A binder for this site had to reconcile two kinds of chemistry. The surface, on an Imm33 domain-containing immunity protein from Actinomycetaceae, combined aromatic and aliphatic side chains on its strands with charged residues, many of them acidic. Covering nonpolar surface releases water favorably, whereas covering a charge is costly unless a suitable partner replaces that water.

The target sequence was: MADTQSPEIPEFIPKSGACLVTNTILSGEGRLKWCVREESARPEDNGWRFFSHIDTDEYLADPSNFTVISFNHAIRIEPAVMGLYDLPVGTDVQLVVDEKGRRFMDNETGDVVIGPSSDGDSPEDTHED

The starting binder was a nanobody of 122 residues: EVQLQASGGGFVQPGGSLRLSCAASGANLRLSNKGWFRQAPGKEREFVSAIGPGRENTHYYADSVKGRFTISRDNSKNTVYLQMNSLRAEDTATYYCAWRVLDIWDPGKIYWGQGTQVTVSS

Here is the predicted structure of the unmutated complex.
């Protein structure tokens, strides 16, 4: 599937709707880290909200620091996000990137929800980024 | 439909303690500032305390309650708590929990509980 056949953004998941990201993710200043699925605020909203590892509570309190993007755009920024699409409202996970790859860990339980560490590796208590 | 249920109020003597709880049902409101306001009869509703949604868990307190009140939360129970110690007569009020949505599609939306009475009297 080599070269030039589809140079533009593919539609990874058709009709997957829109989500919110903080502007630090769009600028590249921060890496996508924290992911929450909330109830949809409107028909096109799929409920996903994405935050970078540097976003503070004060930053999050200002609505102008958020941008609506398509879910397919979020996948282009961080491909691991594709695996989140069908997870339910109430999902609250963090992206962990290490030698084993990208995985999502539940912020309440510490369990791996999606990712390569399926053979019993312990989720870490993540006080770190 | 989103509902906030505040509880834990009561009568207490000066110097006593109470713990208020506020639980949400009907929707996931993970991305909200969660907090407490109070109102005594004939007075304006005033800010007491709030906690932010992010990893920092920033805690905010009105000057009148700093050092005496502690806010905390349990996201798995969709609940915020207010531990009130060293209570004084001027803390007598109806305490309301409020959750302010941070979502840009509905900015500034605030959900209010029905309130729980706190009475501090000898």
């Amino acid at each position: 599937m080599a070269d030039t056949q589809s140079p533009e953004i593919p539609e990874f998941i058709p009709k997957s709707g829109a989500c919110l990201v903080t502007n630090t993710i769009l600028s590249g200043e921060g890496r996508l880290k924290w992911c929450v699925r909330e109830e949809s605020a409107r028909p096109e909203d799929n409920g996903w909200r994405f935050f970078s590892h540097i976003d503070t509570d004060e930053y999050l309190a200002d609505p102008s620091n958020f941008t609506v993007i398509s879910f397919n755009h979020a996948i282009r920024i961080e491909p691991a996000v594709m695996g989140l699409y069908d997870l339910p409202v109430g999902t609250d996970v963090q992206l962990v990137v290490d030698e084993k790859g990208r995985r999502f860990m539940d912020n309440e339980t510490g369990d791996v929800v999606i990712g390569p560490s399926s053979d019993g590796d312990s989720p870490e208590d993540t006080h770190e980024d | 439909e989103v509902q906030l249920q505040a509880s834990g109020g009561g009568f207490v003597q000066p110097g006593g303690s109470l713990r208020l709880s506020c639980a949400a049902s009907g929707a996931n409101l993970r991305l909200s500032n969660k907090g407490w306001f109070r109102q005594a009869p004939g007075k304006e509703r005033e800010f007491v305390s709030a906690i932010g949604p992010g990893r920092e868990n920033t805690h905010y307190y009105a000057d009148s309650v700093k050092g005496r009140f502690t806010i905390s939360r349990d996201n798995s129970k969709n609940t915020v708590y207010l531990q009130m110690n060293s209570l004084r007569a001027e803390d007598t009020a109806t305490y309301y929990c409020a959750w302010r949505v941070l979502d840009i599609w509905d900015p500034g939306k605030i959900y209010w509980g029905q309130g729980t009475q706190v009475t501090v009297s000898s």

Residues are numbered sequentially along each chain, without an antibody numbering scheme. All structures and binding outcomes described here were computed, not measured. Each variant was made from, and compared with, the best design up to that point, termed the parent. Mutations always refer to the binder.

## Variant 1: G54Y+R55Q

Predicted affinity decreased with G54Y+R55Q. In the parent's CDR2, G54 formed a backbone hydrogen bond to target D57, while R55 only grazed target K33, D57 and Q94. The variant could not be placed reliably. A tyrosine may have crowded the loop, but the two mutations could not be separated.

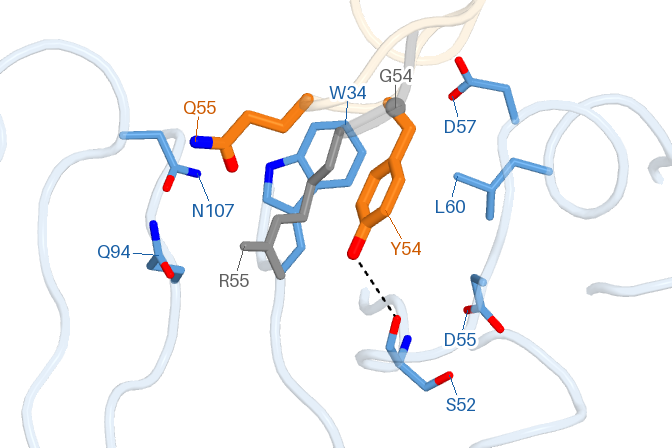
G54Y+R55Q, with old side chains in gray, new ones in orange and target residues, including W34, D57, L60 and Q94, in blue. In every panel, a dashed line is a polar contact in that particular model; the text counts only contacts that most of the models share.

## Variant 2: G52S

The G52S variant was expected to be a weaker binder. Glycine in this CDR2 position had scarcely reached target D57, whereas serine packed against it and formed a hydrogen bond. Elsewhere, framework Y60 lost its hydrogen bond to target E58. The new bond may have come at the price of a less favorable loop arrangement.

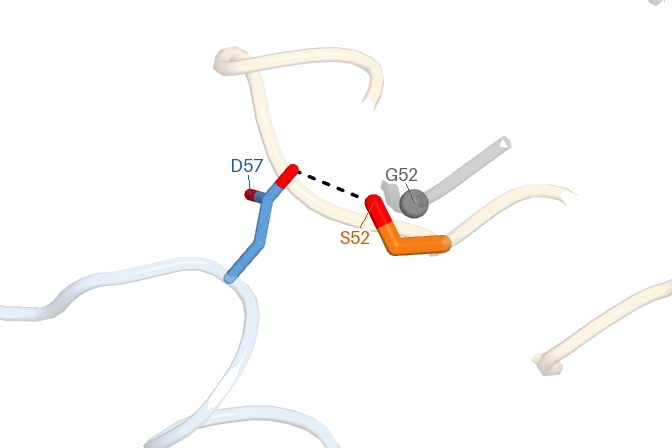
G52S beside target D57.

## Variant 3: N57S

N57S, also in CDR2, was predicted to be harmless. Asparagine and serine both bonded to target D57 through the backbone, which suggested that the side-chain amide contributed little. The mutation brought no gain and was not retained.

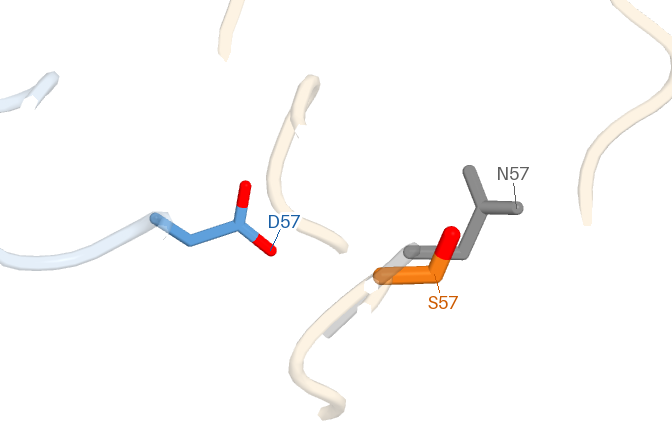
Binder mutation N57S with target D57.

## Variant 4: G54E

G54E caused a large decrease in predicted affinity. No dependable model of the complex emerged, leaving the fate of the backbone bond to target D57 unknown. Glutamate would have brought a negative charge near that aspartate, although simply giving this glycine position a side chain may have been the more basic problem.

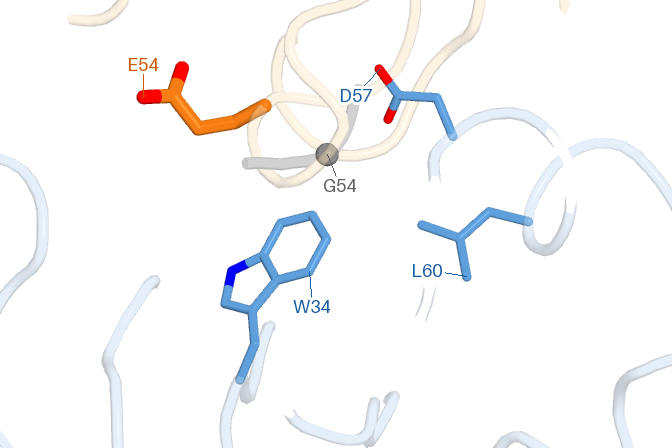
G54E overlaid on the parent's pose, with target W34, D57 and L60.

## Variant 5: N28S

Predicted affinity was essentially unchanged by N28S. This CDR1 asparagine lay loosely against target E38, E39, V89 and G90, and serine brushed only the glutamates. Neither appeared to anchor the loop, and the parent was kept.

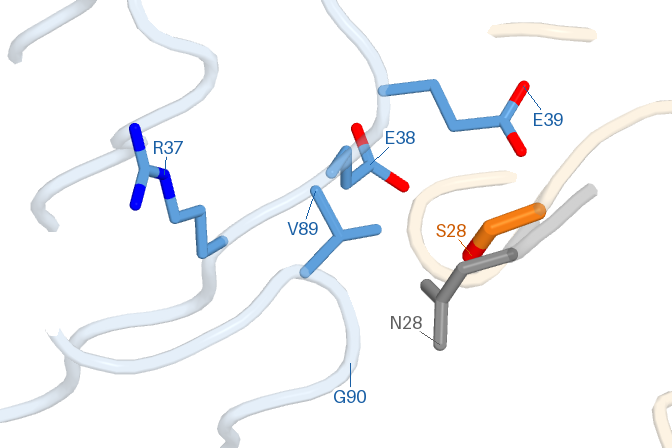
N28S near target E38, E39, V89 and G90.

## Variant 6: N33L+T58K

The combination N33L+T58K was predicted to be neutral. CDR1 position 33 remained marginal to target A61. In CDR2, K58 kept the backbone bond and packing with target D57, but exchanged threonine's side-chain hydrogen bond for a salt bridge to target E58. Binder L31 also lost its backbone bond to target E38. Gains and losses may have cancelled, and neither mutation was adopted.

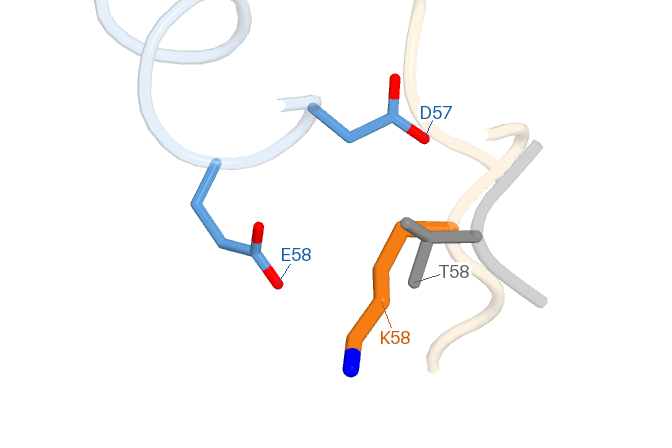
T58K with target D57 and E58.

## Variant 7: P53N+R55K

P53N+R55K was expected to give a much weaker binder. The parent's P53 packed against target D57 and L60, while R55 made only glancing contacts. The variant's binding geometry was uncertain. Since lysine preserved the charge, replacing a rigid, nonpolar proline with a polar residue seemed the likelier cause, though it was not tested alone.

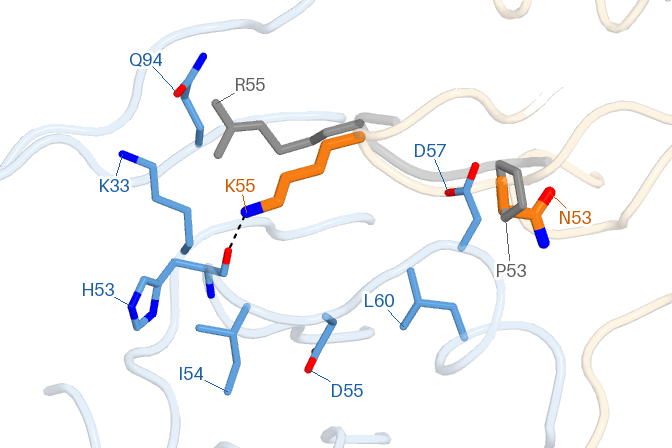
P53N+R55K among target K33, D57, L60 and Q94.

## Variant 8: N28T+G52S

Predicted affinity fell with N28T+G52S. Both original residues touched the target only lightly, and the model gave no trustworthy position for their replacements. G52S had been unfavorable by itself and could have accounted for the decline, so little could be concluded about threonine.

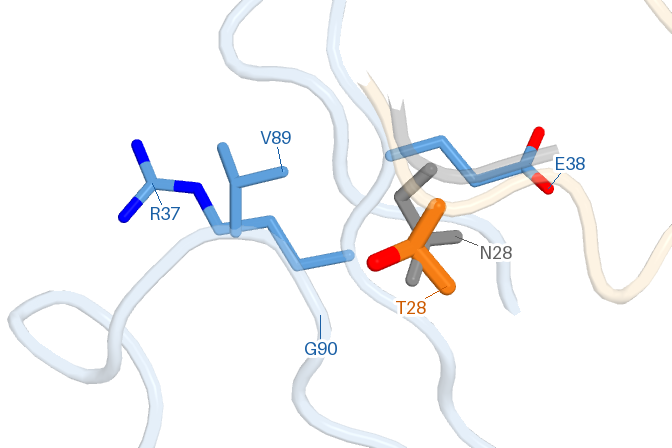
N28T near target R37, E38, V89 and G90.

## Variant 9: G26I+W105F

G26I+W105F left predicted affinity about where it was. In CDR1, I26 packed on target E39, which glycine had not reached and which binder A27 now released. In CDR3, W105 had spanned target L20, A41, R42, D45 and V68, whereas the smaller phenylalanine met R42 and E44. Binder D103 gained a salt bridge to target R42, perhaps compensating for the lost aromatic surface. The pair was not carried forward.

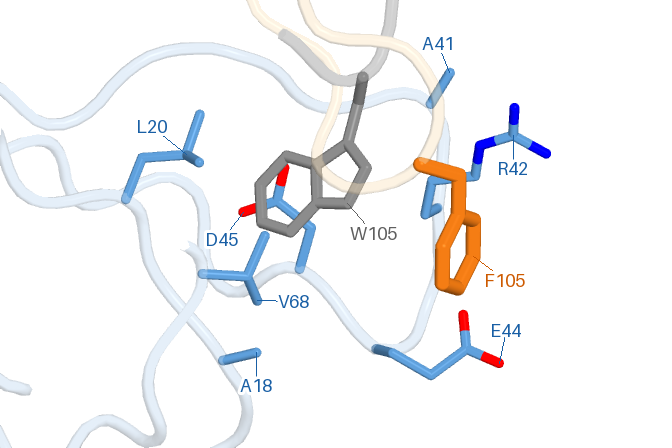
W105F with target L20, A41, R42, E44, D45 and V68.

## Variant 10: R55P+L102R

Together, R55P+L102R were predicted to be harmful. P55 gained packing on target W34. In CDR3, R102 preserved leucine's contact with target L60, bonded to its backbone and reached A61. However, binder A27 lost its packing on target E39, and L31 its backbone bond to target E38. Proline might have strained CDR2, or arginine might have been costly to desolvate, but the contacts did not distinguish these possibilities.

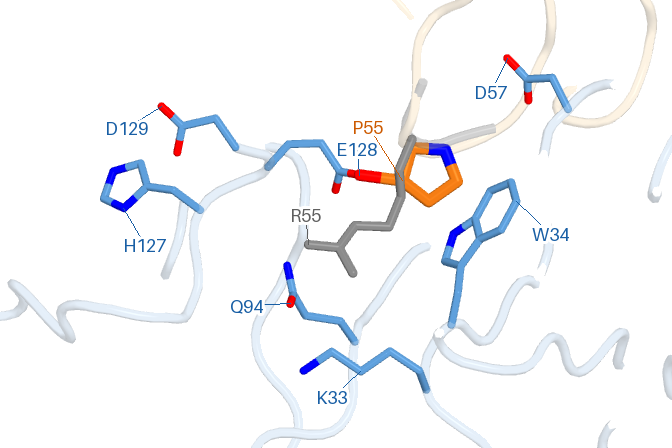
R55P near target K33, W34, D57 and Q94.

## Variant 11: L29I+R100Y

Predicted affinity dropped sharply with L29I+R100Y. In the parent, L29 of CDR1 merely skimmed target E38, and R100 of CDR3 did likewise with target A61. The variant had no well-defined binding mode. Such slight contacts did not explain the loss, although either residue may have supported the shape of its loop.

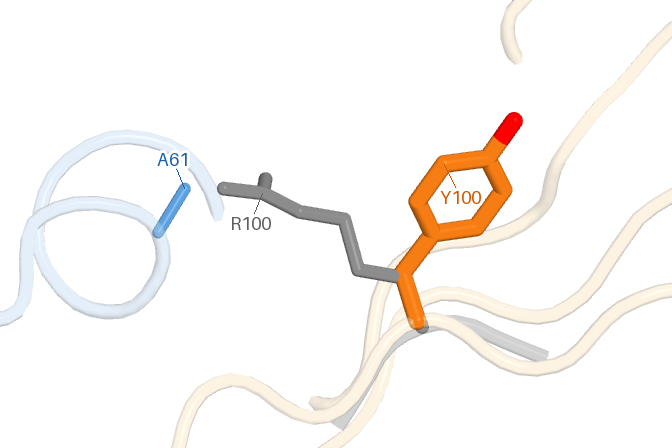
R100Y beside target A61.

## Variant 12: I104R

I104R was predicted to be harmless, though no improvement. The CDR3 isoleucine had rested on a nonpolar patch of target L20, P63, F66 and V68, whereas arginine made no consistent contact. Why losing this packing cost so little was unclear. The parent kept its isoleucine.

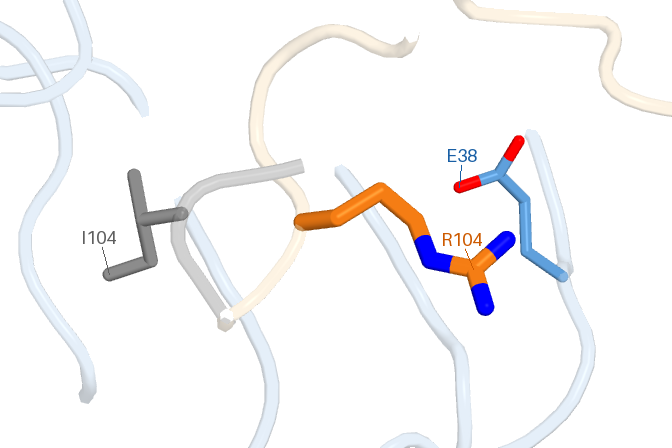
I104R and target E38, with the parent binder overlaid on the variant's pose.

## Variant 13: N28Q+T58N

A weaker binder was expected from N28Q+T58N. Binder N28 was peripheral, but T58 engaged target D57 through packing and through backbone and side-chain hydrogen bonds. No reliable arrangement was obtained for the variant. The T58K-containing variant had lost that side-chain bond without a net penalty, so its loss alone was an insufficient explanation.

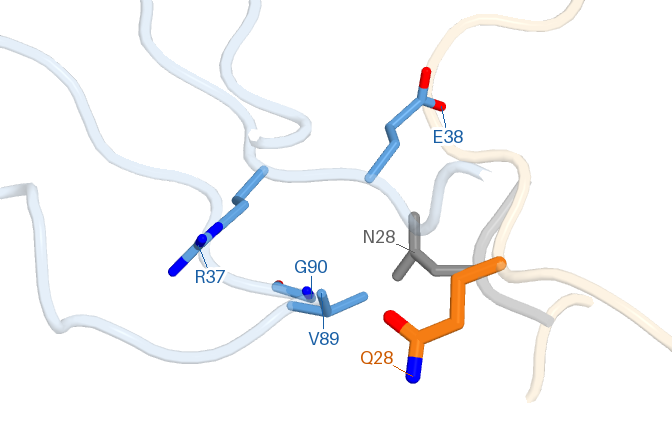
N28Q near target R37, E38, V89 and G90.

## Variant 14: N28R+R55I

Predicted affinity increased with N28R+R55I, and this variant became the parent. Both positions had previously made only faint contacts. R28 now formed a backbone hydrogen bond to target E39 and packed on G90, although binder A27 lost its packing on E39. I55 packed against target W34, plausibly a better neighbor for an aliphatic group than for a charge, and the mutation also removed an arginine from the vicinity of target K33. Neither mutation could be credited individually.

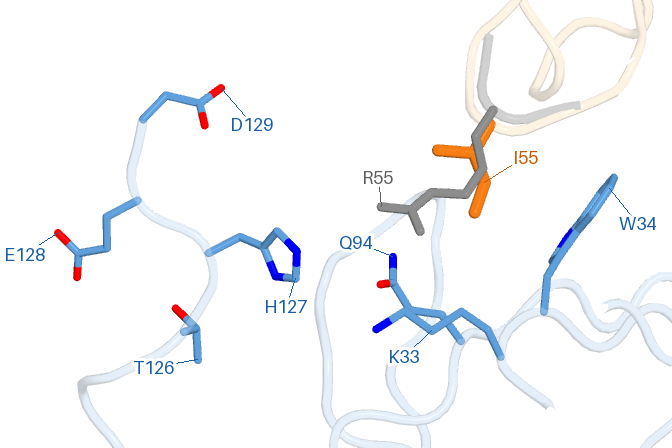
R55I with target K33, W34 and Q94.

## Variant 15: A27L+L31R

A27L+L31R was predicted to be very harmful. In the parent's CDR1, A27 hardly touched target E39, but L31 packed against target W34, E38, R49 and F51 and made a backbone bond to E38. The variant could not be positioned with confidence. A charge in this partly aromatic pocket was the more plausible cause, though A27L may have contributed.

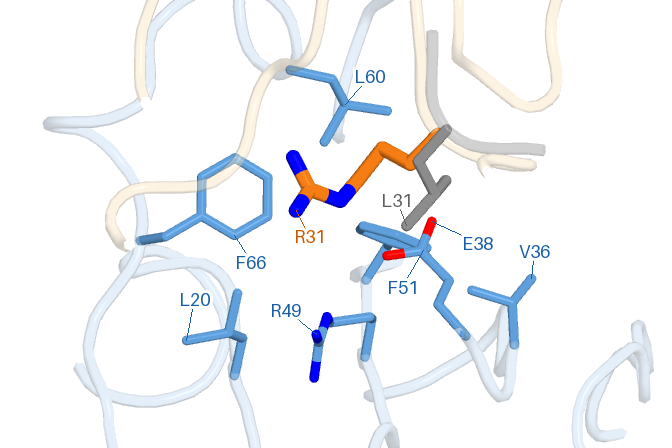
L31R among target V36, E38, R49 and F51.

## Variant 16: P53I

P53I was expected to yield a stronger binder and was carried forward. In the parent, proline packed on target D57, whereas isoleucine packed on target L60, a better chemical match. Binder Y60 gained packing and a hydrogen bond with target D57, and L102 reached target F51. Binder E56 no longer lay close to the like charge of target D57, although R30 lost a backbone bond to target E38. The benefit probably reflected both nonpolar contact and a resettling of the loop.

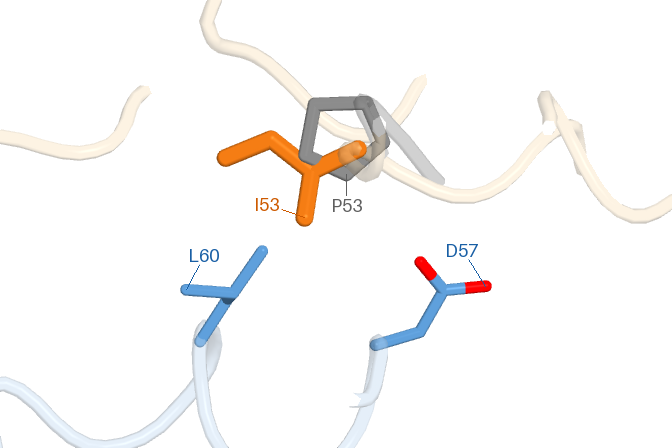
P53I with target D57 and L60.

## Variant 17: L31R

On its own, L31R greatly decreased predicted affinity. Leucine had packed against target W34, V36, R49 and F51. Arginine retained contact with R49 and F51 and formed a salt bridge to target E38, but gave up W34 and V36 and placed its positive charge beside R49. Binder L102 also lost target F51 and F66. The salt bridge apparently could not offset the repulsion and lost packing, which supported the interpretation of variant 15.

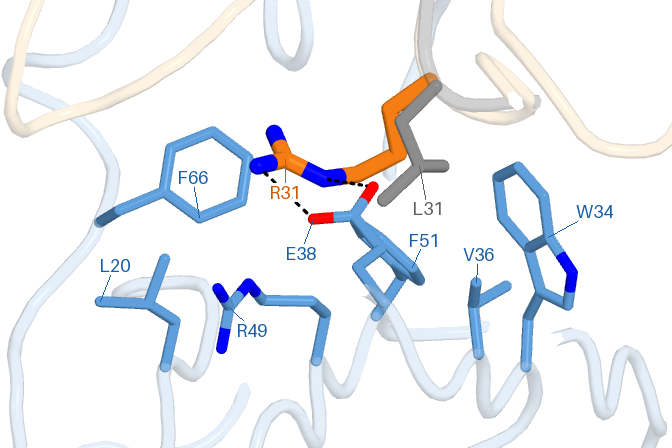
L31R with target W34, V36, E38, R49 and F51.

## Variant 18: G54L

The G54L variant was expected to be a far weaker binder. Leucine kept glycine's backbone bond to target D57 and added packing on T56, D57 and L60, while binder I55 lost contact with target Q94. These contacts did little to explain so large a decline. Since tyrosine, glutamate and leucine at this position all accompanied losses, the loop probably needed glycine's small size or backbone freedom.

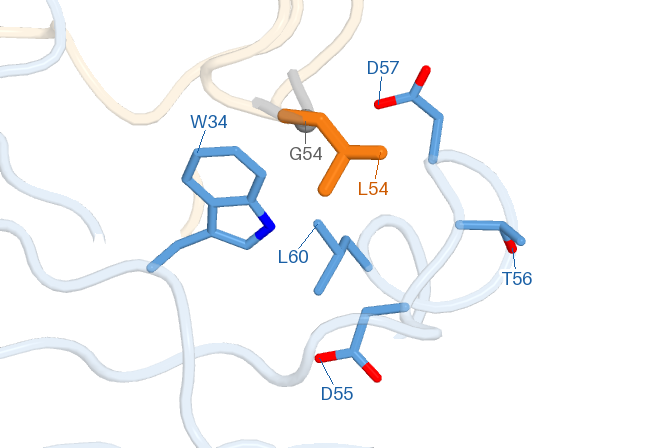
G54L with target T56, D57 and L60.

## The resulting design and the preferences of the site

The best design was variant 16, carrying N28R+P53I+R55I. Its predicted affinity was far higher than that of the starting nanobody, although its interface was modelled with only moderate confidence.

Its sequence was: EVQLQASGGGFVQPGGSLRLSCAASGARLRLSNKGWFRQAPGKEREFVSAIGIGIENTHYYADSVKGRFTISRDNSKNTVYLQMNSLRAEDTATYYCAWRVLDIWDPGKIYWGQGTQVTVSS

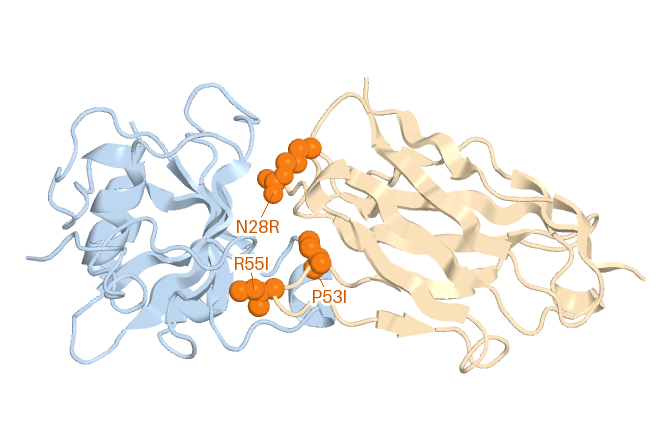
The final complex, with the target in pale blue, the binder in pale orange and side chains that differ from the start as orange spheres.

The predictions favored aliphatic side chains against the target's nonpolar surface: L31 on target W34, V36 and F51, I53 on target L60, and I55 on target W34. The evidence for I55 was shared with R28, which was not among the final model's main contacts. Target D57 was held by the backbone of binder G54 and by Y60, while binder R30 formed a salt bridge to target D92.

In CDR3, L102 covered target F51 and F66, I104 and P107 met target P63, and W105 lay across target A41, R42, R49 and V68. Positions 104 and 105 appeared tolerant, as did position 57 in CDR2.

The predictions argued against arginine at binder position 31, replacement of G54, and serine at position 52. Added hydrogen bonds and salt bridges did not reliably improve predicted affinity. The site appeared to prefer nonpolar packing around its W34, F51 and L60, with the glycines of CDR2 left in place beside target D57.